Substitutions in an antibody against small nuclear ribonucleoprotein polypeptide A'

The target is metazoan small nuclear ribonucleoprotein polypeptide A': MVKLSAELIEQAAQYTNPVRDRELDLRGYKIPVLENLGATLDQFDTIDFSDNEIRKLDGFPLLKRLKTVLMNNNRIWERLGESLHTDRFNSKILI

The starting antibody Fv has heavy (HC) and light (LC) chains, each numbered sequentially: VH: EVQLVESGGGLVQPKGSLKLSCAASGFTFSDYTMNWVRQAPGKGLEWVARINNKWNNYATYYADSVKDRFTISRDDSQSMLYLQMNNLKTEDTAMYYCVRTGKIGRRDSNGNSKWYWGQGTLVTVSA VL: DIQMTQSTSSLSASLGDRVTISCRASQDVEIFLNWYQQKPDGTVKVLIYYKDKLQSGVPSRFSGSGSGTDYSLTISNLEQEDIATYFCQQLYSASRTFGGGTKLEIK

This is the structural model for those sequences.
């Protein structure tokens, strides 16, 4: 398991995707908990958490730029995923 | 093809100044954290400084041995990395390498995640 | 700063040997550890990034491992081209410190 630390976020791959959005790639590290997301500095339109071990869709600070969070192949209970639409960000969750 | 070409090395007296440059090509420079690493003659590798990319606000970090004397900077429009070295000491004599940091991520696990090193530029600090 | 120690500065081995090079960190650095090869001509390349990931184009006889503060680079079936100095580097803290290096020679 890898902690979602500021160090991991700083070193994670990033790129401009085909629709000209900034994307942060945090796939496949067995991350168990969403935390430290302020370290993204609200610089990304999309964050890909696919292929991790995340159980809850909480721990998001205010991220106004964030539009999409990819959560494929995690351990999220379907009911918890449906409660992610909060005032803290305007994001679409794709499970 | 990724290329990193250092320049600006030379002979300088103690307490002098020198500015190193690294010309980058073959990749999207603004997406990568960049480093300077040095190697004194007959010694091991020493990390000197790094500068984060645009999306991490160009944050800079320095080894204690060069802090307050060296300044790392970058120009993304020209794909250039710089190291301003002030108040130079004989201990700063080394080959200085420009290094592109690799990335963590499955999409970049192959060639796009590679760590690249330049050929180095020699700095000699001698009275 | 995190101290990186490669206690063996020089190592001799025979062709075909399995060689293990050790690196100890002054604290747990998790996955944030790279291994580099510096050839006698001075050129440096990464072999292993983030503890155990093999860089593309590097032979599969190289592997990395570690837990806690102890990390290892293993070369199975040593070849002549593996004559080099090997460095570990931690990427955990703001200062990305290197180990002192281990020079590998063929008997």
């Amino acid at each position: 398991m890898v902690k979602l630390s500021a160090e991991l976020i700083e070193q994670a791959a990033q790129y401009t995707n085909p629709v000209r959005d900034r994307e942060l790639d945090l796939r496949g590290y067995k991350i168990p908990v969403l935390e430290n997301l302020g370290a993204t500095l609200d610089q990304f339109d999309t964050i890909d958490f696919s292929d991790n071990e995340i159980r809850k869709l909480d721990g998001f600070p205010l991220l106004k730029r964030l539009k999409t969070v990819l959560m494929n192949n995690n351990r999220i209970w379907e009911r918890l995923g449906e409660s992610l639409h909060t005032d803290r960000f305007n994001s679409k969750i794709l499970i | 093809e990724v290329q990193l070409v250092e320049s600006g090395g030379g002979l300088v007296q103690p307490k002098g100044s020198l500015k190193l440059s690294c010309a980058a090509s073959g990749f999207t420079f603004s997406d990568y954290t960049m480093n300077w690493v040095r190697q004194a003659p007959g010694k091991g590798l020493e990390w000197v400084a790094r500068i984060n990319n645009k999306w991490n606000n160009y944050a800079t970090y320095y080894a204690d041995s060069v802090k307050d004397r060296f300044t790392i900077s970058r120009d993304d429009s020209q794909s250039m990395l710089y190291l301003q070295m002030n108040n130079l000491k004989t201990e700063d004599t080394a080959m200085y390498y420009c290094v592109r940091t690799g990335k963590i991520g499955r999409r970049d696990s192959n060639g796009n995640s590679k760590w690249y090193w330049g050929q180095g530029t020699l700095v000699t600090v001698s009275a | 700063d995190i101290q990186m120690t490669q206690s063996t500065s020089s190592l001799s081995a025979s062709l075909g040997d399995r060689v293990t090079i050790s690196c100890r960190a002054s604290q747990d650095v998790e996955i944030f550890l790279n291994w580099y090869q510096q050839k006698p001509d001075g050129t440096v390349k990464v072999l292993i990034y983030y503890k155990d990931k093999l860089q593309s184009g590097v032979p599969s006889r190289f592997s990395g491992s570690g837990s806690g503060t102890d990390y290892s680079l293993t070369i199975s079936n040593l070849e002549q081209e593996d004559i080099a100095t090997y460095f570990c580097q931690q990427l955990y803290s703001a200062s990305r410190t290197f180990g002192g290096g281990t020079k590998l020679e063929i008997k």

Every structure and outcome here comes from computational prediction, with nothing measured.

Would one anticipate the variant HC R50F with LC L91F to bind less well than the starting design? Yes, far weaker binding is predicted. HC Arg50 forms a salt bridge with target Glu10, which phenylalanine cannot do, while LC Leu91 hydrogen bonds to target Gln11 through its backbone. The variant cannot be placed reliably, so lost charge and added bulk are both suspects.

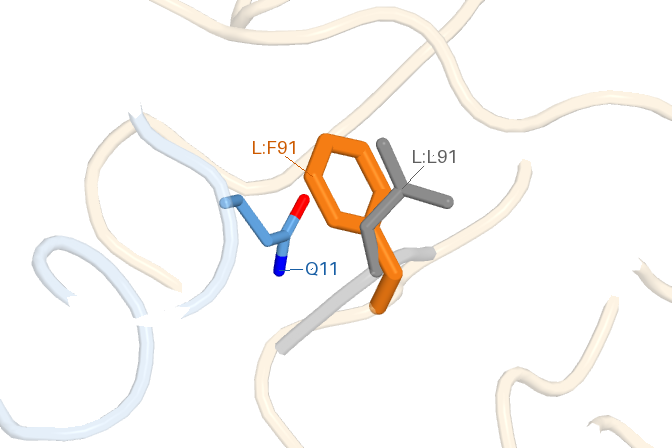
LC L91F is shown by target Gln11, with the old side chain gray, the new one orange and the target's residue blue. Only one of the repeated predictions is pictured each time, with dashes for its possible hydrogen bonds; only those that persist from model to model count as bonds in the text.

Does HC R106S/R107E help or harm predicted binding? It harms it. HC Arg106 only grazes the target, but HC Arg107 hydrogen bonds to target Tyr15 and pairs with target Glu23 and Asp48. Those acids might repel a glutamate, though the new arrangement is too uncertain to confirm this.

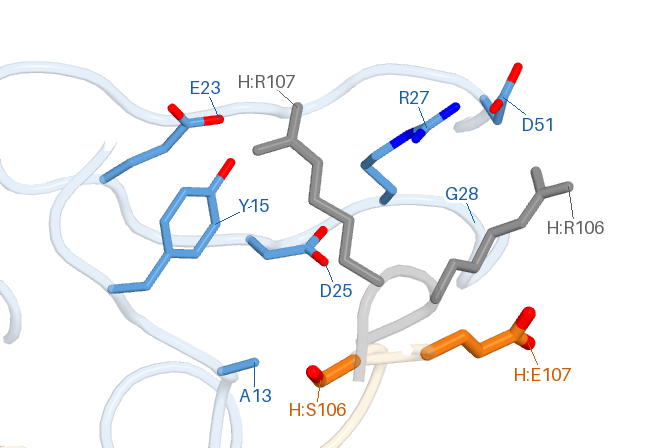
HC R106S/R107E is overlaid on the earlier pose near target Tyr15, Glu23, Asp25 and Arg27.

What is LC F32H/Y92R/R96M likely to do to binding? Likely diminish it greatly. LC Phe32 rests against target Glu7, Leu8 and Gln11, LC Tyr92 brushes Glu7, and LC Arg96 pairs with target Glu10. No dependable complex emerges, perhaps because a nonpolar ring and a salt bridge disappear together.

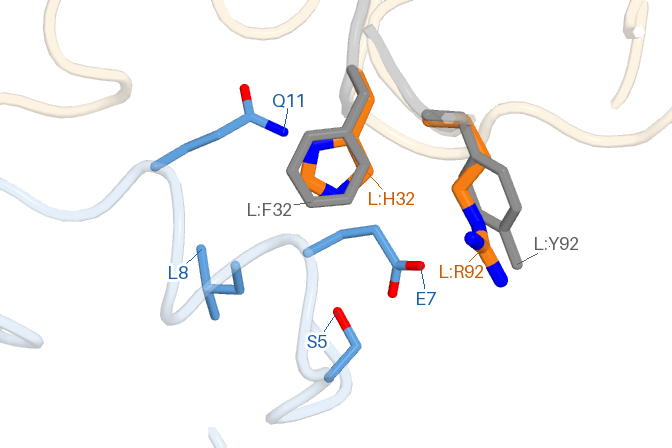
LC F32H/Y92R is overlaid on the earlier pose beside target Glu7, Leu8 and Gln11.

Should we expect HC D31N/N56K with LC K53D to bind less well than the running best, still the starting design? Yes, much weaker binding is expected. HC Asp31 pairs with target Arg22, HC Asn56 hydrogen bonds to the backbone of target Glu10, and LC Lys53 makes no lasting contact. Neutralizing the aspartate may be costly, but without a trustworthy structure the blame stays shared.

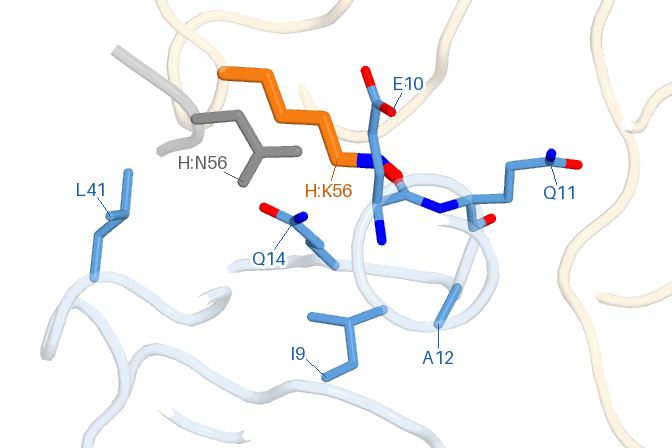
HC N56K appears among target Ile9, Glu10, Gln14 and Leu41.

Is HC R107P with LC F32L a help or a harm? A large harm, by prediction. Proline cannot keep the salt bridges of HC Arg107 or donate a backbone hydrogen bond, and leucine lacks the flat face of LC Phe32. Either could matter, since the variant's position is unresolved.

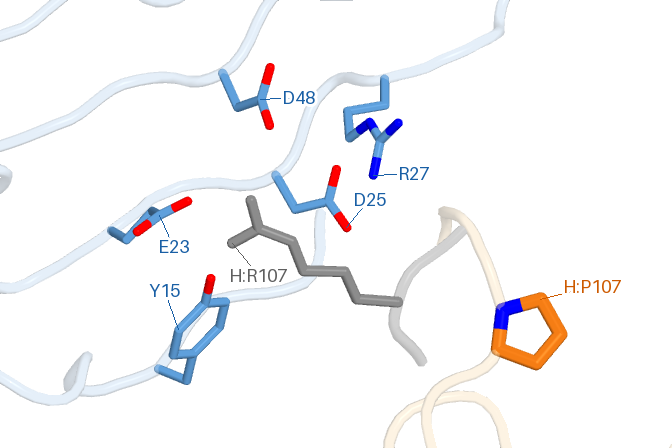
HC R107P is overlaid on the earlier pose near target Tyr15, Glu23, Asp25 and Asp48.

How is LC F32Y/Y50L likely to affect binding? It is predicted to weaken it sharply. Both original rings touch target Gln11, and LC Tyr50 also hydrogen bonds to it. Adding a hydroxyl to one ring while removing the other may disrupt this enclosure, although no reliable new contacts are available.

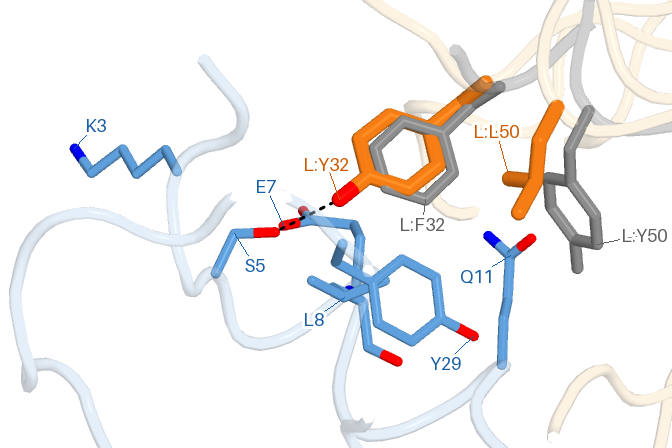
LC F32Y/Y50L is drawn with target Glu7, Leu8, Gln11 and Tyr29.

Would one expect HC R50Q/I104S to bind less well than the running best? Yes, far weaker binding is predicted. Glutamine gives up the charge facing target Glu10. HC Ile104 lies against target Gln11 and Tyr29 while its backbone bonds to those of target Gln11 and Ala13, and a small polar serine may support this poorly. With no convincing placement, these remain inferences.

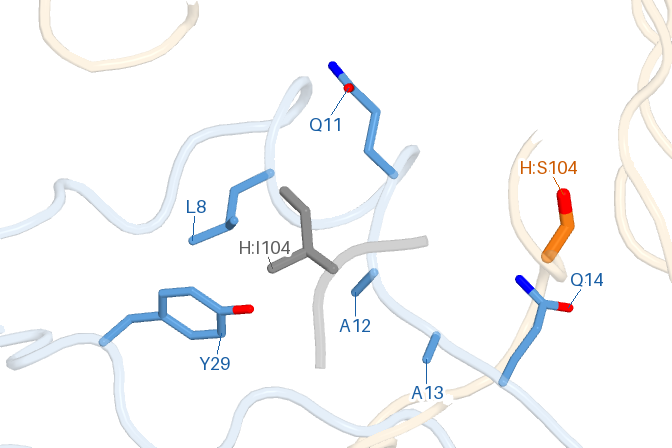
HC I104S is overlaid on the earlier pose by target Gln11, Ala13 and Tyr29.

Plainly, does HC Y58S/K103R/R106E help or harm? It helps predicted binding and becomes the running best. HC Lys103 touches target Ala13 and bonds to the backbone of target Gln14, whereas arginine lies along the whole stretch from Gln11 to Gln14. HC position 106 stays marginal, and HC position 58 has no steady contact either way. Elsewhere, HC Thr33 replaces HC Asn52 in hydrogen bonding to target Glu10, and HC Arg50 and LC Arg96 gain salt bridges to target Glu7. These gains may outweigh contacts lost at target Gln14 and Tyr15, but no single substitution can claim the credit.

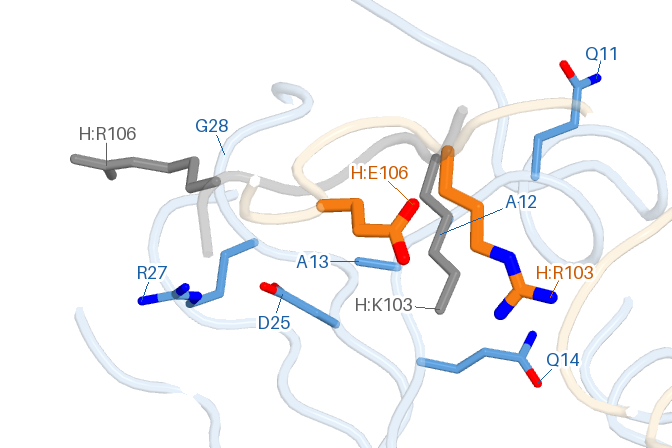
HC K103R/R106E is shown with target Gln11 through Gln14, Asp25 and Arg27.

What is HC N52R/N56F likely to do to binding? Likely enhance it, so both substitutions are carried forward. Each asparagine merely rests against target Glu10. HC Arg52 now forms salt bridges with target Glu7 and Glu10, while HC Phe56 covers target Ile9, Glu10, Leu41 and Phe44. A cation beside acids and a ring on a greasy patch are both plausible contributors.

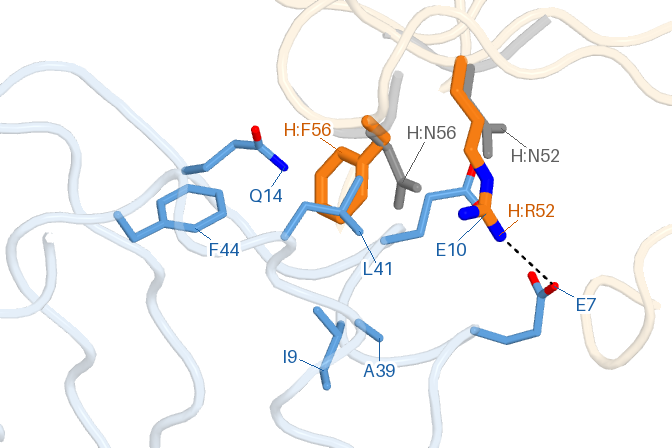
HC N52R/N56F appears with target Glu7, Ile9, Glu10, Leu41 and Phe44.

Would one expect HC R50Y/T101Q to bind less well than this running best? No, better binding is expected, and the pair is kept. HC position 50 trades its salt bridge with target Glu10 for a hydrogen bond to target Glu7. The longer HC Gln101 hydrogen bonds to Glu10, where threonine had no steady contact, although HC Arg52 loses its bridge to that residue. Arginine at HC position 50 seems dispensable here, perhaps because other side chains now serve both acids.

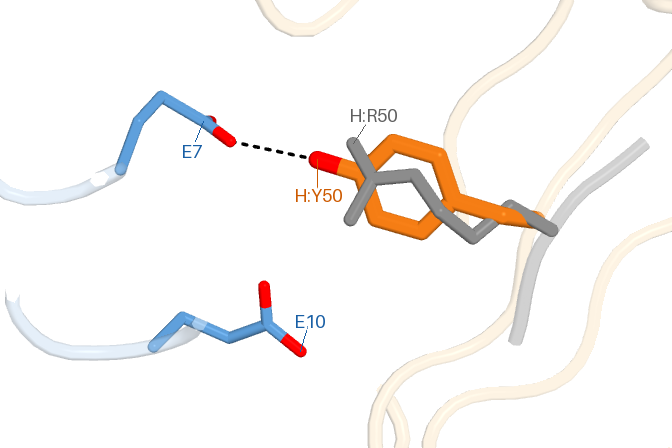
HC R50Y is shown beside target Glu7 and Glu10.

Does HC Y50H/R103H help or harm? It is predicted to help, giving a new running best. HC His50 drops the hydrogen bond to target Glu7. HC His103 lies along target Ala12, Ala13 and Gln14, adding Ala12 but giving up arginine's bond to the Gln14 backbone, and LC Phe32 loses touch with target Val2. The contacts do not explain this gain.

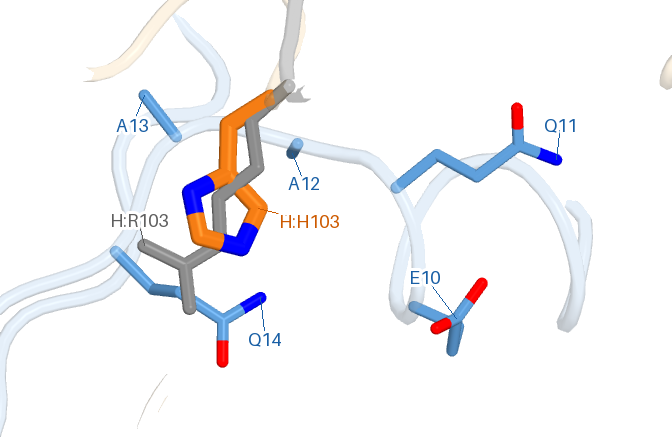
HC R103H is drawn alongside target Glu10 through Gln14.

What is LC Y50F/L91H likely to do to binding? Likely next to nothing, so the running best stands. Without its hydroxyl, LC position 50 lets go of target Gln11, while LC His91 keeps leucine's backbone bond to that residue and adds one from its side chain. One hydrogen bond may compensate for the other.

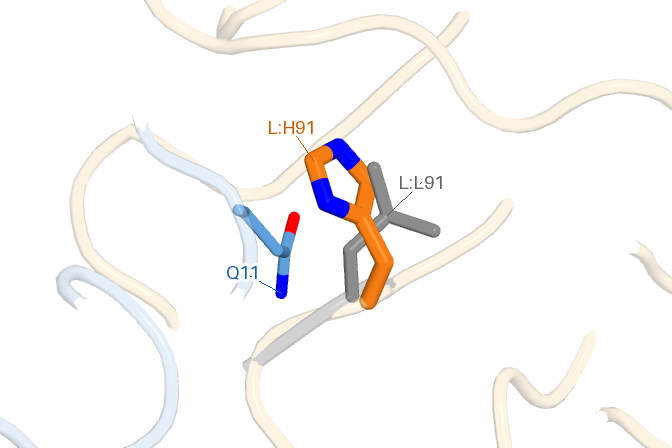
LC L91H appears next to target Gln11.

Should one anticipate HC F56R/Q101N to bind less well than the running best? Yes, much weaker binding is predicted. HC Arg56 touches target Glu10 and Leu41 and bonds to the backbone of target Ala39, but abandons the ring's contacts with target Ile9 and Phe44. The shorter HC Asn101 loses the hydrogen bond to Glu10. Both nonpolar coverage and reach may matter.

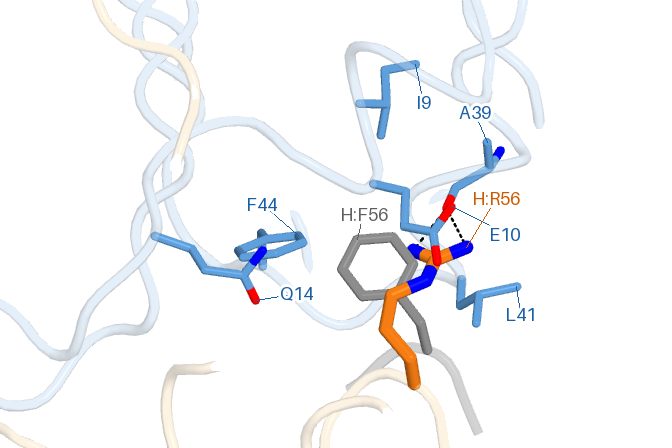
HC F56R is shown among target Ile9, Glu10, Ala39, Leu41 and Phe44.

Will HC R52H/H103W with LC E30W help or harm? It harms predicted binding severely. HC His52 hydrogen bonds to target Glu10 but lacks arginine's bridge to target Glu7, and HC Trp103 loses target Ala12. HC Asp31 also parts from target Arg22, and HC Thr33 and Gln101 from Glu10. LC Trp30 settles against target Met1 and Val2, where glutamate only skimmed the surface, but this apparently cannot repay the polar losses.

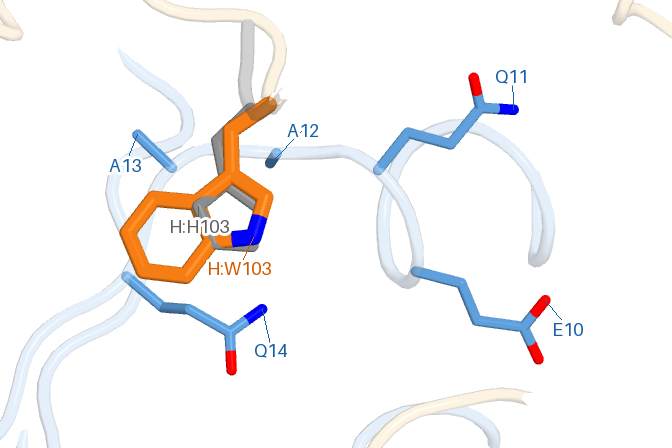
HC H103W is drawn with target Ala12, Ala13 and Gln14.

What is HC W55L/R107F likely to do to binding? Likely diminish it greatly. HC Trp55 leans on target Arg22 and Gln43, while leucine meets Gln43 and Phe44. HC Phe107 touches target Arg27 but loses arginine's packing and hydrogen bond with target Tyr15. Removing the like charge near Arg27 seems too little to offset the combined losses.

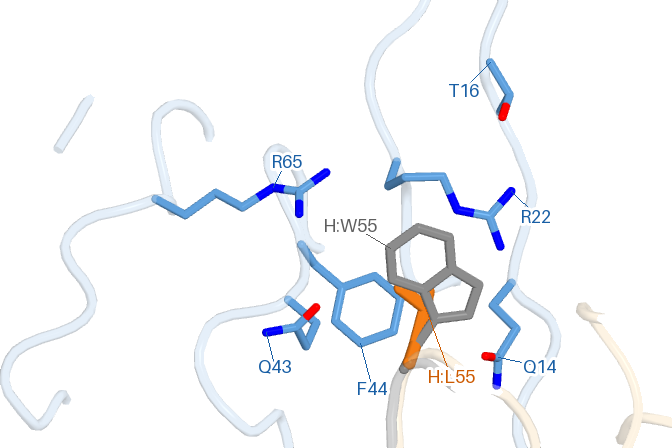
HC W55L appears near target Arg22, Gln43 and Phe44.

The best design overall carries HC R50H/N52R/N56F/Y58S/T101Q/K103H/R106E with an unchanged LC. It has a confidently modelled interface and is predicted to bind far better than the start: VH: EVQLVESGGGLVQPKGSLKLSCAASGFTFSDYTMNWVRQAPGKGLEWVAHIRNKWFNSATYYADSVKDRFTISRDDSQSMLYLQMNNLKTEDTAMYYCVRQGHIGERDSNGNSKWYWGQGTLVTVSA VL: DIQMTQSTSSLSASLGDRVTISCRASQDVEIFLNWYQQKPDGTVKVLIYYKDKLQSGVPSRFSGSGSGTDYSLTISNLEQEDIATYFCQQLYSASRTFGGGTKLEIK

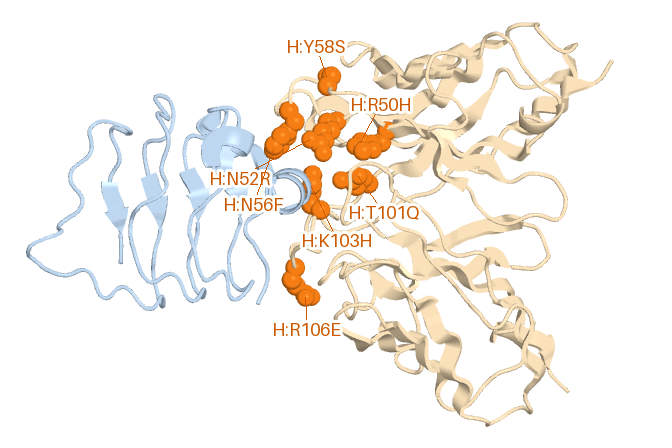
The final complex shows the target in pale blue, the binder in pale orange and the side chains changed from the start as orange spheres.

So what does this target want from a binder? The predictions favor cations and hydrogen bond donors around target Glu7 and Glu10, supplied by HC Arg52, HC Gln101, HC Thr33 and LC Arg96. They favor an aromatic HC Phe56 over target Ile9 and Phe44, and a modest ring, HC His103, along target Ala12 to Gln14. They also favor keeping target Gln11 enclosed by HC Ile104, LC Phe32 and a hydrogen bonding partner such as LC Tyr50, with HC Asp31 and HC Trp55 at target Arg22 and HC Arg107 at target Tyr15.

The predictions disfavor combinations that strip partners from the glutamates without replacement, put an acid at HC position 107, or trade contacting aromatic rings for leucine or arginine. Since every variant combines substitutions, each preference for a single position remains an inference.